# Tuning an antibody against a KTSC domain-containing protein

The target is a KTSC domain-containing protein: MPDIQSIERIISIEFSDIVEGTEIVHNKLRIFLKENSFVDIWFSEKIKGRYAYHWDRRNIDDKFYRYDNIPHKKWRSIKTYPHHFHNGSSRKEDTKESDISNDIAGVRRFFSFIKKKIEID

The starting antibody Fv, numbered sequentially along each chain: VH: QVQLVQSGAEVKKPGASVKVSCKASGYTFTNYPINWVRQAPGQGLEWMGWINTNSNKPNYAQKVQGRVTMTADTSTSTAYMDLRSLRSDDTAVYYCARLTFRNLEWGMDVWGQGTTVTVSS VL: DIVMTQTPLSLSVTPGQPASISCKSSQSLLKGGGDNFLYWYLQKPGQPPQLLIYKASNRASGVPDRFSGSGSGTDFTLKISRVEAEDVGIYYCMQLSVETDTFGQGTKVEIK

Folding the sequences together gives this model.
């Protein structure tokens, strides 16, 4: 399980082209993107393997993108349960399969998705 | 102001151990990793590793792996570097330095004053 | 491991004259977006190191504009356009990677 300060170092260096800066508040890493959106990264200290990755773009296109494995009865039918992806807006939220994991590779894939999305828009 | 204050000079014999302290003030200790860098007399800077001050998880340079323990005490905002099985070539000034990714300067922005460790028979 | 090599290791400069220090890395330090994770530090006599240049070419806060950094990939240069007495010390380049921080050997700058 990667730690927040290690993730901060990896993402700041490897994705420096989109990263403006970072902040740690308690056990959450916030990564400010140059486009003026942000990403929150959280790993549970109490529940091993529990994570949430949240990209908040609502100030730009009214969208947010979240990957987590927080179990909820509402998501039991998803093939990757408890891992799932949220694609939401101020008006609605949708939940789908997740290809993101709770390790460094998963965080890298999440940021690769972000970078691709920013480049298309 | 942001400050790192280190413990005083140490004189040790070969085979002993030394524990250097680095007390932080003026900022949130758990938000920044602490690096340890040493400098033998007349020599350049040698990175020894860093301690995650939030999780207390260290990352060691390969050259000192097995002989060093780096820890962080969040209740006192103090990082520690404990070097064991001392040899004469461990004689050096030992520095702690804060690593930041939260401003445009990204790097080791604040350094302690240094702690001289002398290992002699 | 990324090896950092500085040249020269020692430099004696007449006050008011320029100085130039080279740093070469064993691997490219260039990342996406054009950022090079290469840093310059000055260690004045009896002091800990202080940051001069970050990301190859950006002056740290409070650093005089006579200091400039340049280069990309594996080859980097620190220039001092007019050396002053307060610039005496040892200059280090450093790479910042996901795994390690590696320093060059240092370049001692003296006034003759």
């Amino acid at each position: 399980m990667p730690d927040i300060q290690s993730i901060e170092r990896i993402i700041s260096i490897e994705f420096s082209d989109i990263v403006e800066g970072t902040e740690i508040v308690h056990n959450k890493l916030r990564i400010f993107l140059k486009e003026n959106s942000f990403v929150d990264i959280w790993f549970s200290e109490k529940i091993k393997g529990r994570y949430a990755y949240h990209w908040d773009r609502r100030n730009i296109d009214d969208k947010f993108y979240r990957y987590d494995n927080i179990p909820h009865k509402k998501w039991r039918s998803i093939k990757t349960y408890p891992h799932h992806f949220h694609n939401g807006s101020s008006r609605k939220e949708d939940t789908k399969e997740s290809d993101i994991s709770n390790d460094i590779a998963g965080v890298r894939r999440f940021f690769s998705f972000i970078k691709k999305k920013i480049e298309i828009d | 102001q942001v400050q790192l204050v280190q413990s005083g000079a140490e004189v040790k014999k070969p085979g002993a151990s030394v524990k250097v302290s680095c007390k932080a003030s003026g900022y949130t200790f758990t938000n920044y990793p602490i690096n340890w860098v040493r400098q033998a007399p007349g020599q350049g800077l040698e990175w020894m590793g860093w301690i995650n001050t939030n999780s207390n998880k260290p990352n060691y340079a390969q050259k000192v792996q097995g002989r060093v323990t780096m820890t962080a005490d969040t209740s006192t905002s103090t990082a520690y570097m404990d070097l064991r099985s001392l040899r004469s070539d461990d004689t050096a000034v030992y520095y702690c330095a804060r690593l930041t990714f939260r401003n445009l300067e990204w790097g080791m922005d604040v350094w302690g004053q240094g702690t001289t460790v002398t290992v002699s028979s | 491991d990324i090896v950092m090599t500085q040249t020269p290791l020692s430099l004696s400069v007449t006050p008011g004259q320029p100085a130039s220090i080279s740093c070469k890395s064993s691997q490219s330090l260039l990342k996406g977006g054009g950022d090079n994770f290469l840093y310059w530090y000055l260690q004045k006599p009896g002091q800990p190191p202080q940051l001069l240049i970050y990301k190859a070419s950006n002056r740290a806060s409070g650093v005089p504009d006579r200091f400039s950094g340049s280069g990309s990939g594996t080859d980097f240069t620190l220039k001092i356009s007019r050396v002053e007495a307060e610039d005496v010390g040892i200059y280090y380049c450093m790479q910042l990677s996901v795994e390690t921080d590696t320093f060059g050997q240092g370049t001692k700058v003296e006034i003759k």

Every structure and binding effect described here is a computed prediction, not a measurement.

## Round 1: Light p.Thr100Gln

Is it true that light p.Thr100Gln, in CDR-L3, would impair recognition of the target? No, predicted recognition improves, and this variant becomes the template for further mutations.

Light Thr100 hydrogen-bonds through its backbone to target Arg9, which glutamine only grazes. Elsewhere, light Leu96 loses its packing against target Ile13, while heavy Phe101 gains a backbone-to-backbone hydrogen bond with target Thr22. The benefit may therefore be indirect.

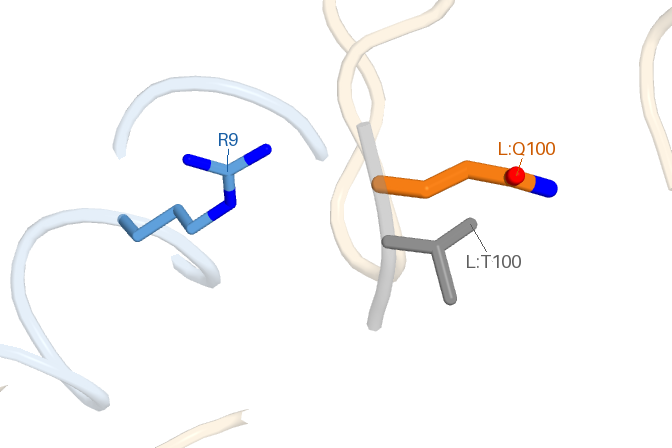
Light p.Thr100Gln beside target Arg9, with the old side chain gray, the new one orange and the target blue. Each close-up shows one of several predicted models, with close polar atoms joined by dashes; some don't hold up in repeat predictions, and the text doesn't count them.

## Round 2: Heavy p.Phe101Tyr and p.Arg102Lys

Is a variant with heavy p.Phe101Tyr and p.Arg102Lys, both in CDR-H3, worse at binding than the template? Yes, it is predicted to be worse.

Tyrosine keeps most of phenylalanine's contacts and adds a hydrogen bond to target Arg9, but loses target Ile13. Lysine gives up arginine's packing against target Glu23. Either loss could be responsible, and neither mutation is kept.

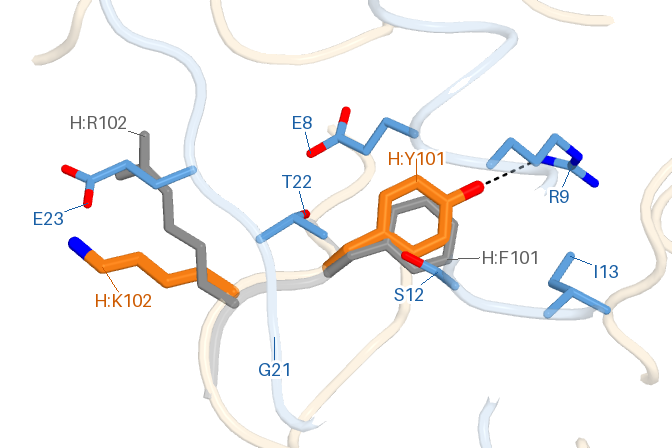
Heavy p.Phe101Tyr and p.Arg102Lys among target Glu8, Arg9, Ile13, Thr22 and Glu23.

## Round 3: Heavy p.Trp106Asn and light p.Val98Thr

Do heavy p.Trp106Asn and light p.Val98Thr strengthen binding? No, modelled binding weakens, so the template stands.

In CDR-H3, heavy Trp106 covers target Ser12, Ser16 and Val19 through Gly21, whereas asparagine finds no lasting contact. In CDR-L3, the more polar threonine keeps valine's backbone bond to target Arg9 but not its packing against target Ile10, Ile13 and Glu14. This round cannot separate the two effects.

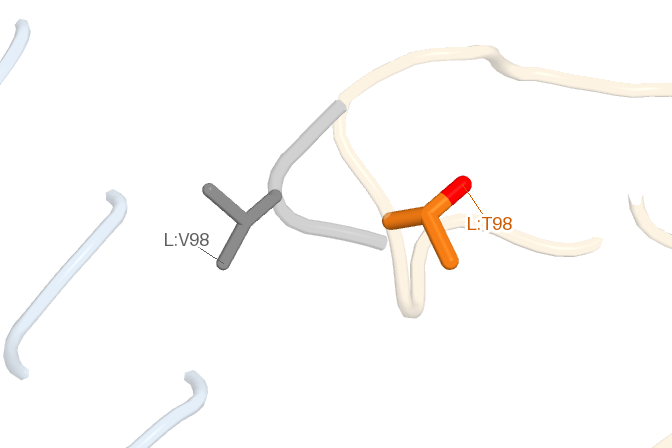
Light p.Val98Thr, with the old binder laid onto the new pose and no target residue near enough to draw.

## Round 4: Heavy p.Trp50Asp

Is heavy p.Trp50Asp worth synthesizing for tighter binding? No, it is expected to bind worse.

This CDR-H2 tryptophan rests against Gln5 and Ser6 on the target's helical surface. Aspartate loses both and only brushes target Arg9, suggesting that a small charged group cannot replace the broad ring.

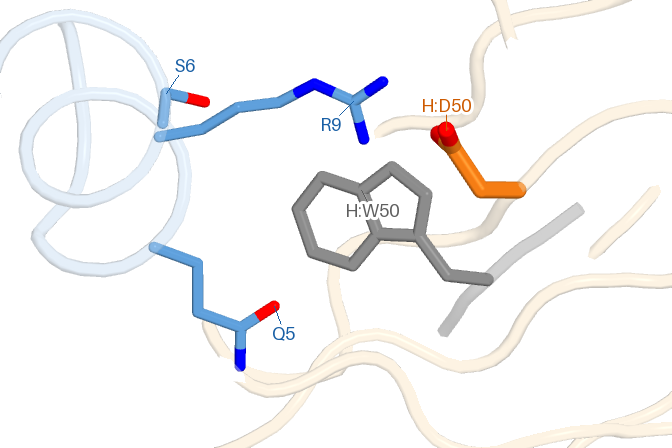
Heavy p.Trp50Asp with target Gln5, Ser6 and Arg9.

## Round 5: Heavy p.Trp106Ser

Would heavy p.Trp106Ser impair recognition? No, predicted recognition holds about steady, and the template is unchanged.

Serine loses all the tryptophan's packing and its hydrogen bond to the backbone of target Glu20, so the contacts do not explain this tolerance. It hints that light p.Val98Thr is the costlier mutation in round 3, although serine and asparagine need not behave alike.

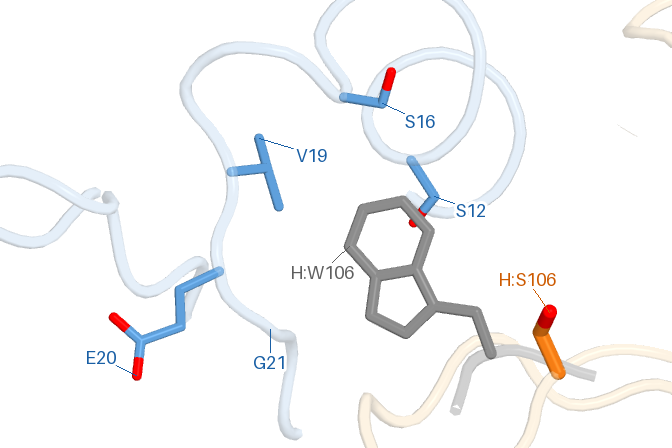
Heavy p.Trp106Ser with target Ser12, Ser16, Val19, Glu20 and Gly21.

## Round 6: Light p.Asp101Tyr

Does light p.Asp101Tyr bind worse than the template? Yes, far worse in the prediction.

Light Asp101, in CDR-L3, forms a salt bridge with target Arg9. With tyrosine, the antibody cannot be placed reliably on the target. Losing the negative charge and adding a bulky ring are both plausible causes.

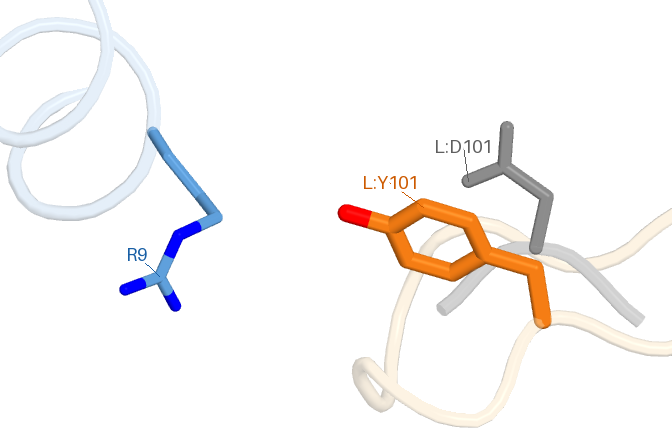
Light p.Asp101Tyr with target Arg9.

## Round 7: Light p.Leu96Pro

Does light p.Leu96Pro, also in CDR-L3, strengthen binding? No, computed binding gets weaker.

Both residues only skim target Arg9 and Ile13. Farther away, heavy Asn31 and Phe101 lose hydrogen bonds to the backbone of target Ile24 and Thr22, respectively. Proline's constrained backbone may alter the loop and shift how the antibody sits.

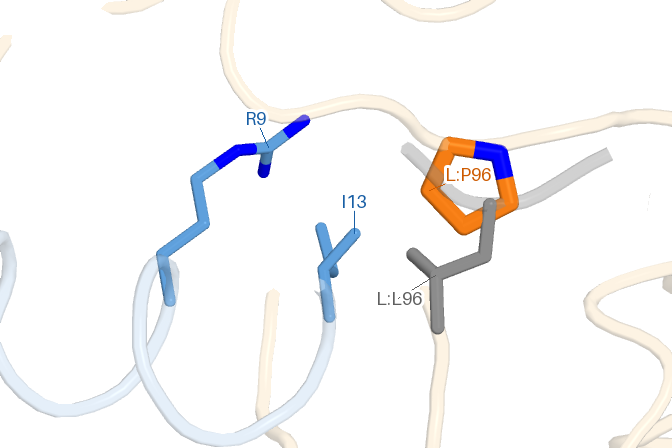
Light p.Leu96Pro with target Arg9 and Ile13.

## Round 8: Heavy p.Thr53Leu and p.Phe101His

Are heavy p.Thr53Leu and p.Phe101His worth making together? No, predicted binding is far worse.

No dependable pose emerges. In the template, heavy Thr53 in CDR-H2 hydrogen-bonds to target Gln5 through both backbone and side chain, and heavy Phe101 lies against target Glu8, Arg9, Ser12 and Ile13. Leucine lacks the hydroxyl, and histidine is smaller and more polar than phenylalanine. Either could matter.

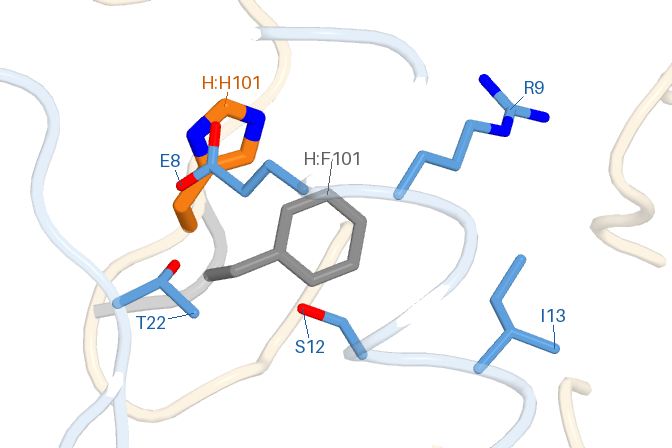
Heavy p.Phe101His with target Glu8, Arg9, Ser12, Ile13 and Thr22.

## Round 9: Heavy p.Asn103Asp

Is it true that heavy p.Asn103Asp, in CDR-H3, would impair recognition? Yes, predicted recognition suffers.

Neither residue makes much contact, but aspartate brings a negative charge near target Glu20. Repulsion might nudge the loop, which would fit heavy Phe101 losing its bond to target Thr22 and heavy Trp106 slipping off target Ser16.

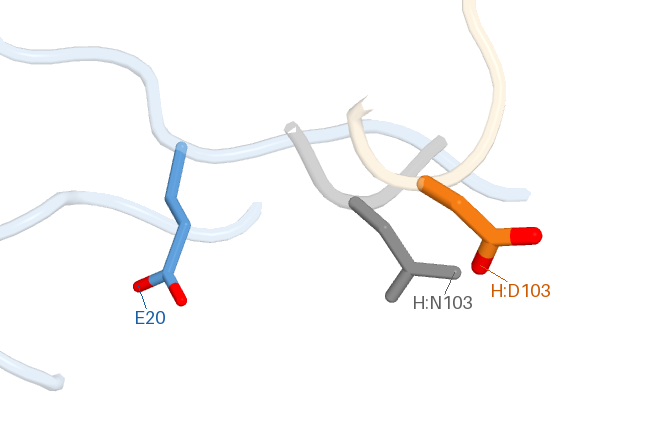
Heavy p.Asn103Asp with target Glu20.

## Round 10: Heavy p.Asn59Phe and p.Asn103Ser

Is the variant with heavy p.Asn59Phe and p.Asn103Ser a poorer binder than the template? Yes, it is modelled as poorer.

Heavy position 59, in CDR-H2, has no stable contact before or after, and heavy Ser103 has none either. Hydrogen bonds appear elsewhere with target Ser6, Ser16 and Asp17, while those to the target's strand residues Thr22 and Ile24 disappear. The trade looks unfavorable, but neither mutation can be singled out.

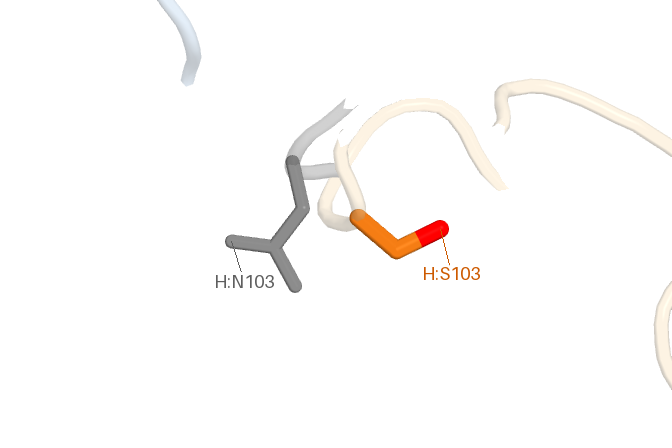
Heavy p.Asn103Ser, with the old binder overlaid on the new pose and no target residue within drawing range.

## Round 11: Heavy p.Tyr32Thr

Does heavy p.Tyr32Thr, in CDR-H1, tighten binding? No, predicted binding loosens.

Both side chains sit at the fringe of target Gln5. However, neighboring heavy Asn31 loses its hydrogen bond to target Ile24, and contacts with target Asp3 and Thr22 also drop away. The tyrosine may brace the loops that do the binding.

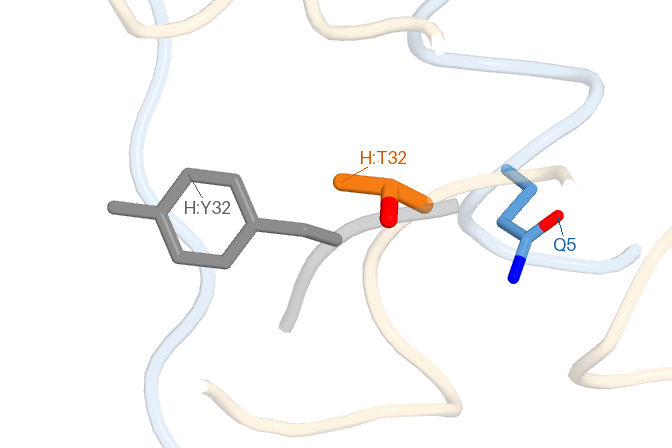
Heavy p.Tyr32Thr with target Gln5.

## Round 12: Light p.Val98Gly

Is light p.Val98Gly worth synthesizing to gain affinity? No, it is expected to bind far worse.

Glycine removes the side chain that meets target Ile10, Ile13 and Glu14, and the pose becomes uncertain. Lost hydrophobic packing would also fit the threonine variant in round 3, though glycine's flexibility may add to the damage.

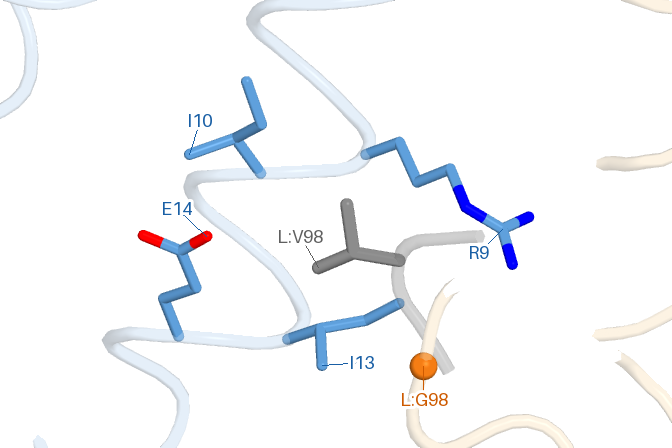
Light p.Val98Gly with target Arg9, Ile10, Ile13 and Glu14.

## Round 13: Heavy p.Asn52Ser

Would heavy p.Asn52Ser, in CDR-H2, impair recognition? No, predicted recognition improves, and the mutation joins the template.

Serine keeps asparagine's hydrogen bond to target Asp3 and adds one to target Gln5. Heavy Asn54 now nestles against target Ile4 and Gln5, and heavy Ser55 bonds to target Asp3. The shorter side chain seems to let the loop settle closer, outweighing some lost CDR-H3 packing.

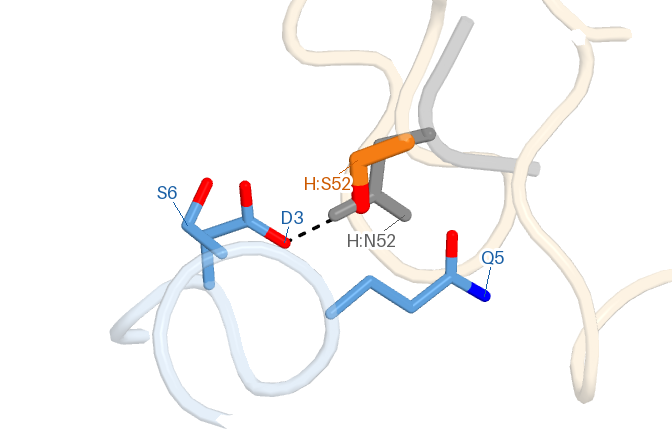
Heavy p.Asn52Ser with target Asp3, Gln5 and Ser6.

## Round 14: Heavy p.Leu99His and p.Asn103Pro

Is a variant with heavy p.Leu99His and p.Asn103Pro, both in CDR-H3, worse than the template? No, it is predicted to bind better, and both mutations carry forward.

Histidine loses leucine's faint contact with target Arg9. Proline packs against target Glu20, Gly21 and Phe32, where the template's asparagine has no firm hold, and it may also stiffen the loop. That is a plausible source of the gain, but neither mutation is tested alone.

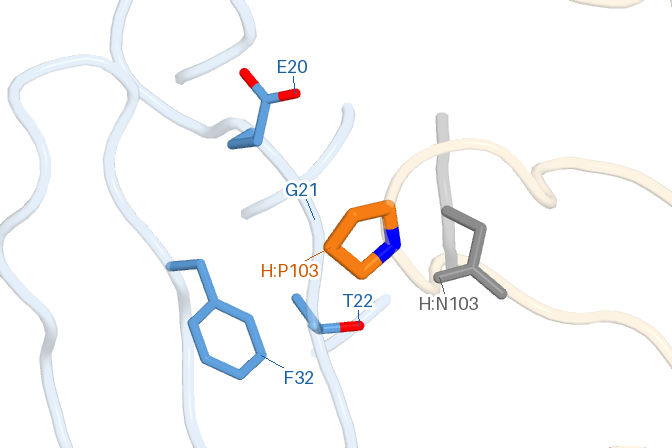
Heavy p.Asn103Pro with target Glu20, Gly21, Thr22 and Phe32.

## Round 15: Light p.Ser97Arg and p.Asp101Tyr

Do light p.Ser97Arg and p.Asp101Tyr strengthen binding? No, computed binding is far weaker.

The original CDR-L3 residues hold target Arg9 by a backbone hydrogen bond and a salt bridge, and the variant has no reliable pose. An added arginine could repel target Arg9, but round 6 shows that the tyrosine alone can cause a large drop.

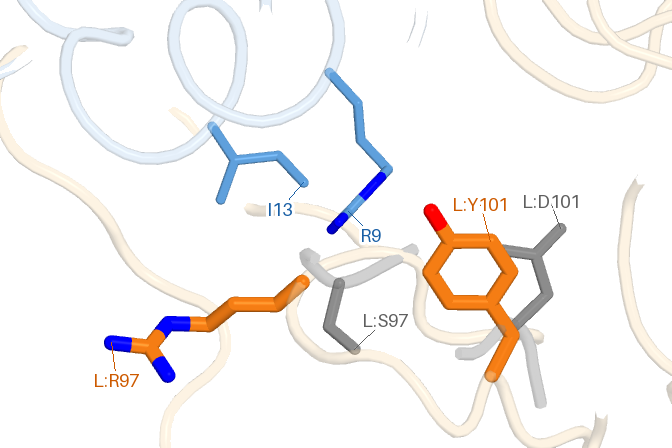
Light p.Ser97Arg and p.Asp101Tyr with target Arg9 and Ile13.

## Round 16: Light p.Leu96Asp

Is light p.Leu96Asp worth making for tighter binding? No, the prediction is for weaker binding.

In this template, light Leu96 leans on target Ile13. Aspartate trades that for a backbone bond to target Arg9, while light Ser97 loses its own and light Val98 leaves target Ile10 and Ile13. A charge appears ill suited beside this hydrophobic patch.

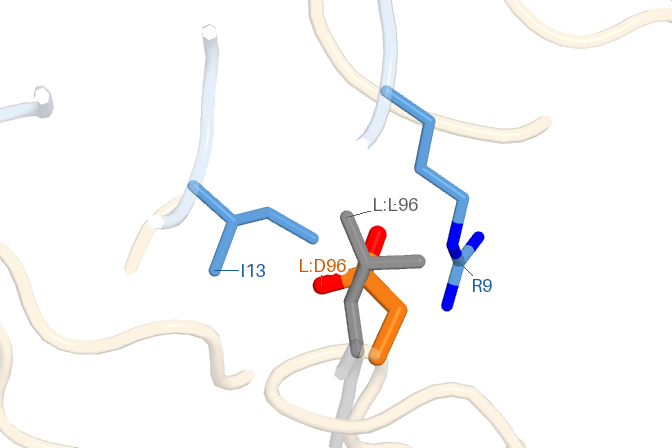
Light p.Leu96Asp with target Arg9 and Ile13.

## Round 17: Heavy p.Thr30Ile

Is it true that heavy p.Thr30Ile, in CDR-H1, would impair recognition? Yes, modelled recognition declines, so threonine stays.

Isoleucine preserves the backbone hydrogen bond to target Gln5 and adds packing against target His26. These contacts do not explain the decline.

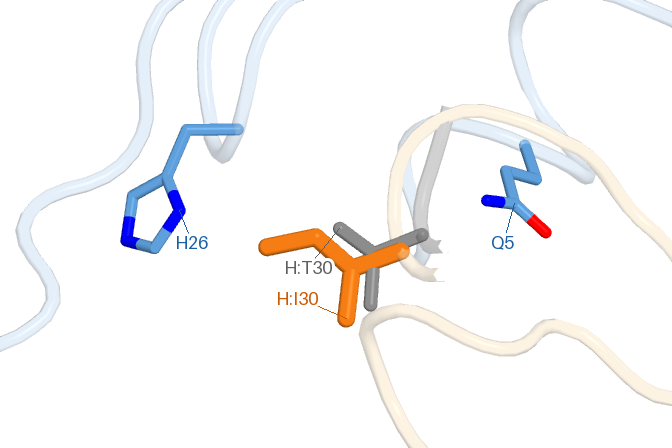
Heavy p.Thr30Ile with target Gln5 and His26.

## What this target wants

The best design combines light p.Thr100Gln with heavy p.Asn52Ser, p.Leu99His and p.Asn103Pro. It has a confidently modelled interface and is predicted to bind far better than the start.

Its sequence is: VH: QVQLVQSGAEVKKPGASVKVSCKASGYTFTNYPINWVRQAPGQGLEWMGWISTNSNKPNYAQKVQGRVTMTADTSTSTAYMDLRSLRSDDTAVYYCARHTFRPLEWGMDVWGQGTTVTVSS VL: DIVMTQTPLSLSVTPGQPASISCKSSQSLLKGGGDNFLYWYLQKPGQPPQLLIYKASNRASGVPDRFSGSGSGTDFTLKISRVEAEDVGIYYCMQLSVEQDTFGQGTKVEIK

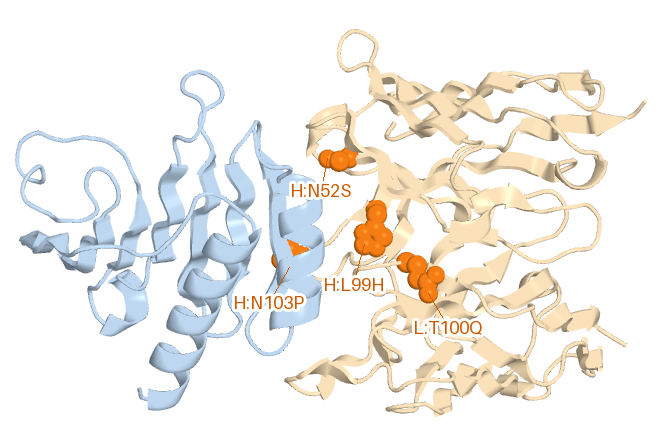
The final complex, with the target pale blue, the binder pale orange and side chains that differ from the start as orange spheres.

Around target Arg9, the predictions favor an acidic partner at light 101, backed by backbone hydrogen bonds from light Ser97 and Val98. Target Ile10 and Ile13 appear to need hydrophobic side chains, supplied by light Val98 and Leu96. Glutamine is preferred to threonine at light 100, despite little direct contact.

Around target Asp3 and Gln5, they favor a broad aromatic at heavy 50 and a small hydrogen-bonding serine at heavy 52, with heavy Thr30, Tyr32 and Thr53 retained. In CDR-H3, heavy Phe101 bridges the target's helix and strand, heavy Arg102 pairs with target Glu23, and heavy Pro103, introduced alongside heavy His99, reaches target Phe32. Heavy Trp106 tolerates serine despite its extensive contacts.

The predictions argue against tyrosine at light 101, glycine at light 98, proline or aspartate at light 96, and aspartate at heavy 50 or 103. They also favor preserving the hydrogen bonds to the backbone of target Thr22 and Ile24, which several lower-ranked variants lose.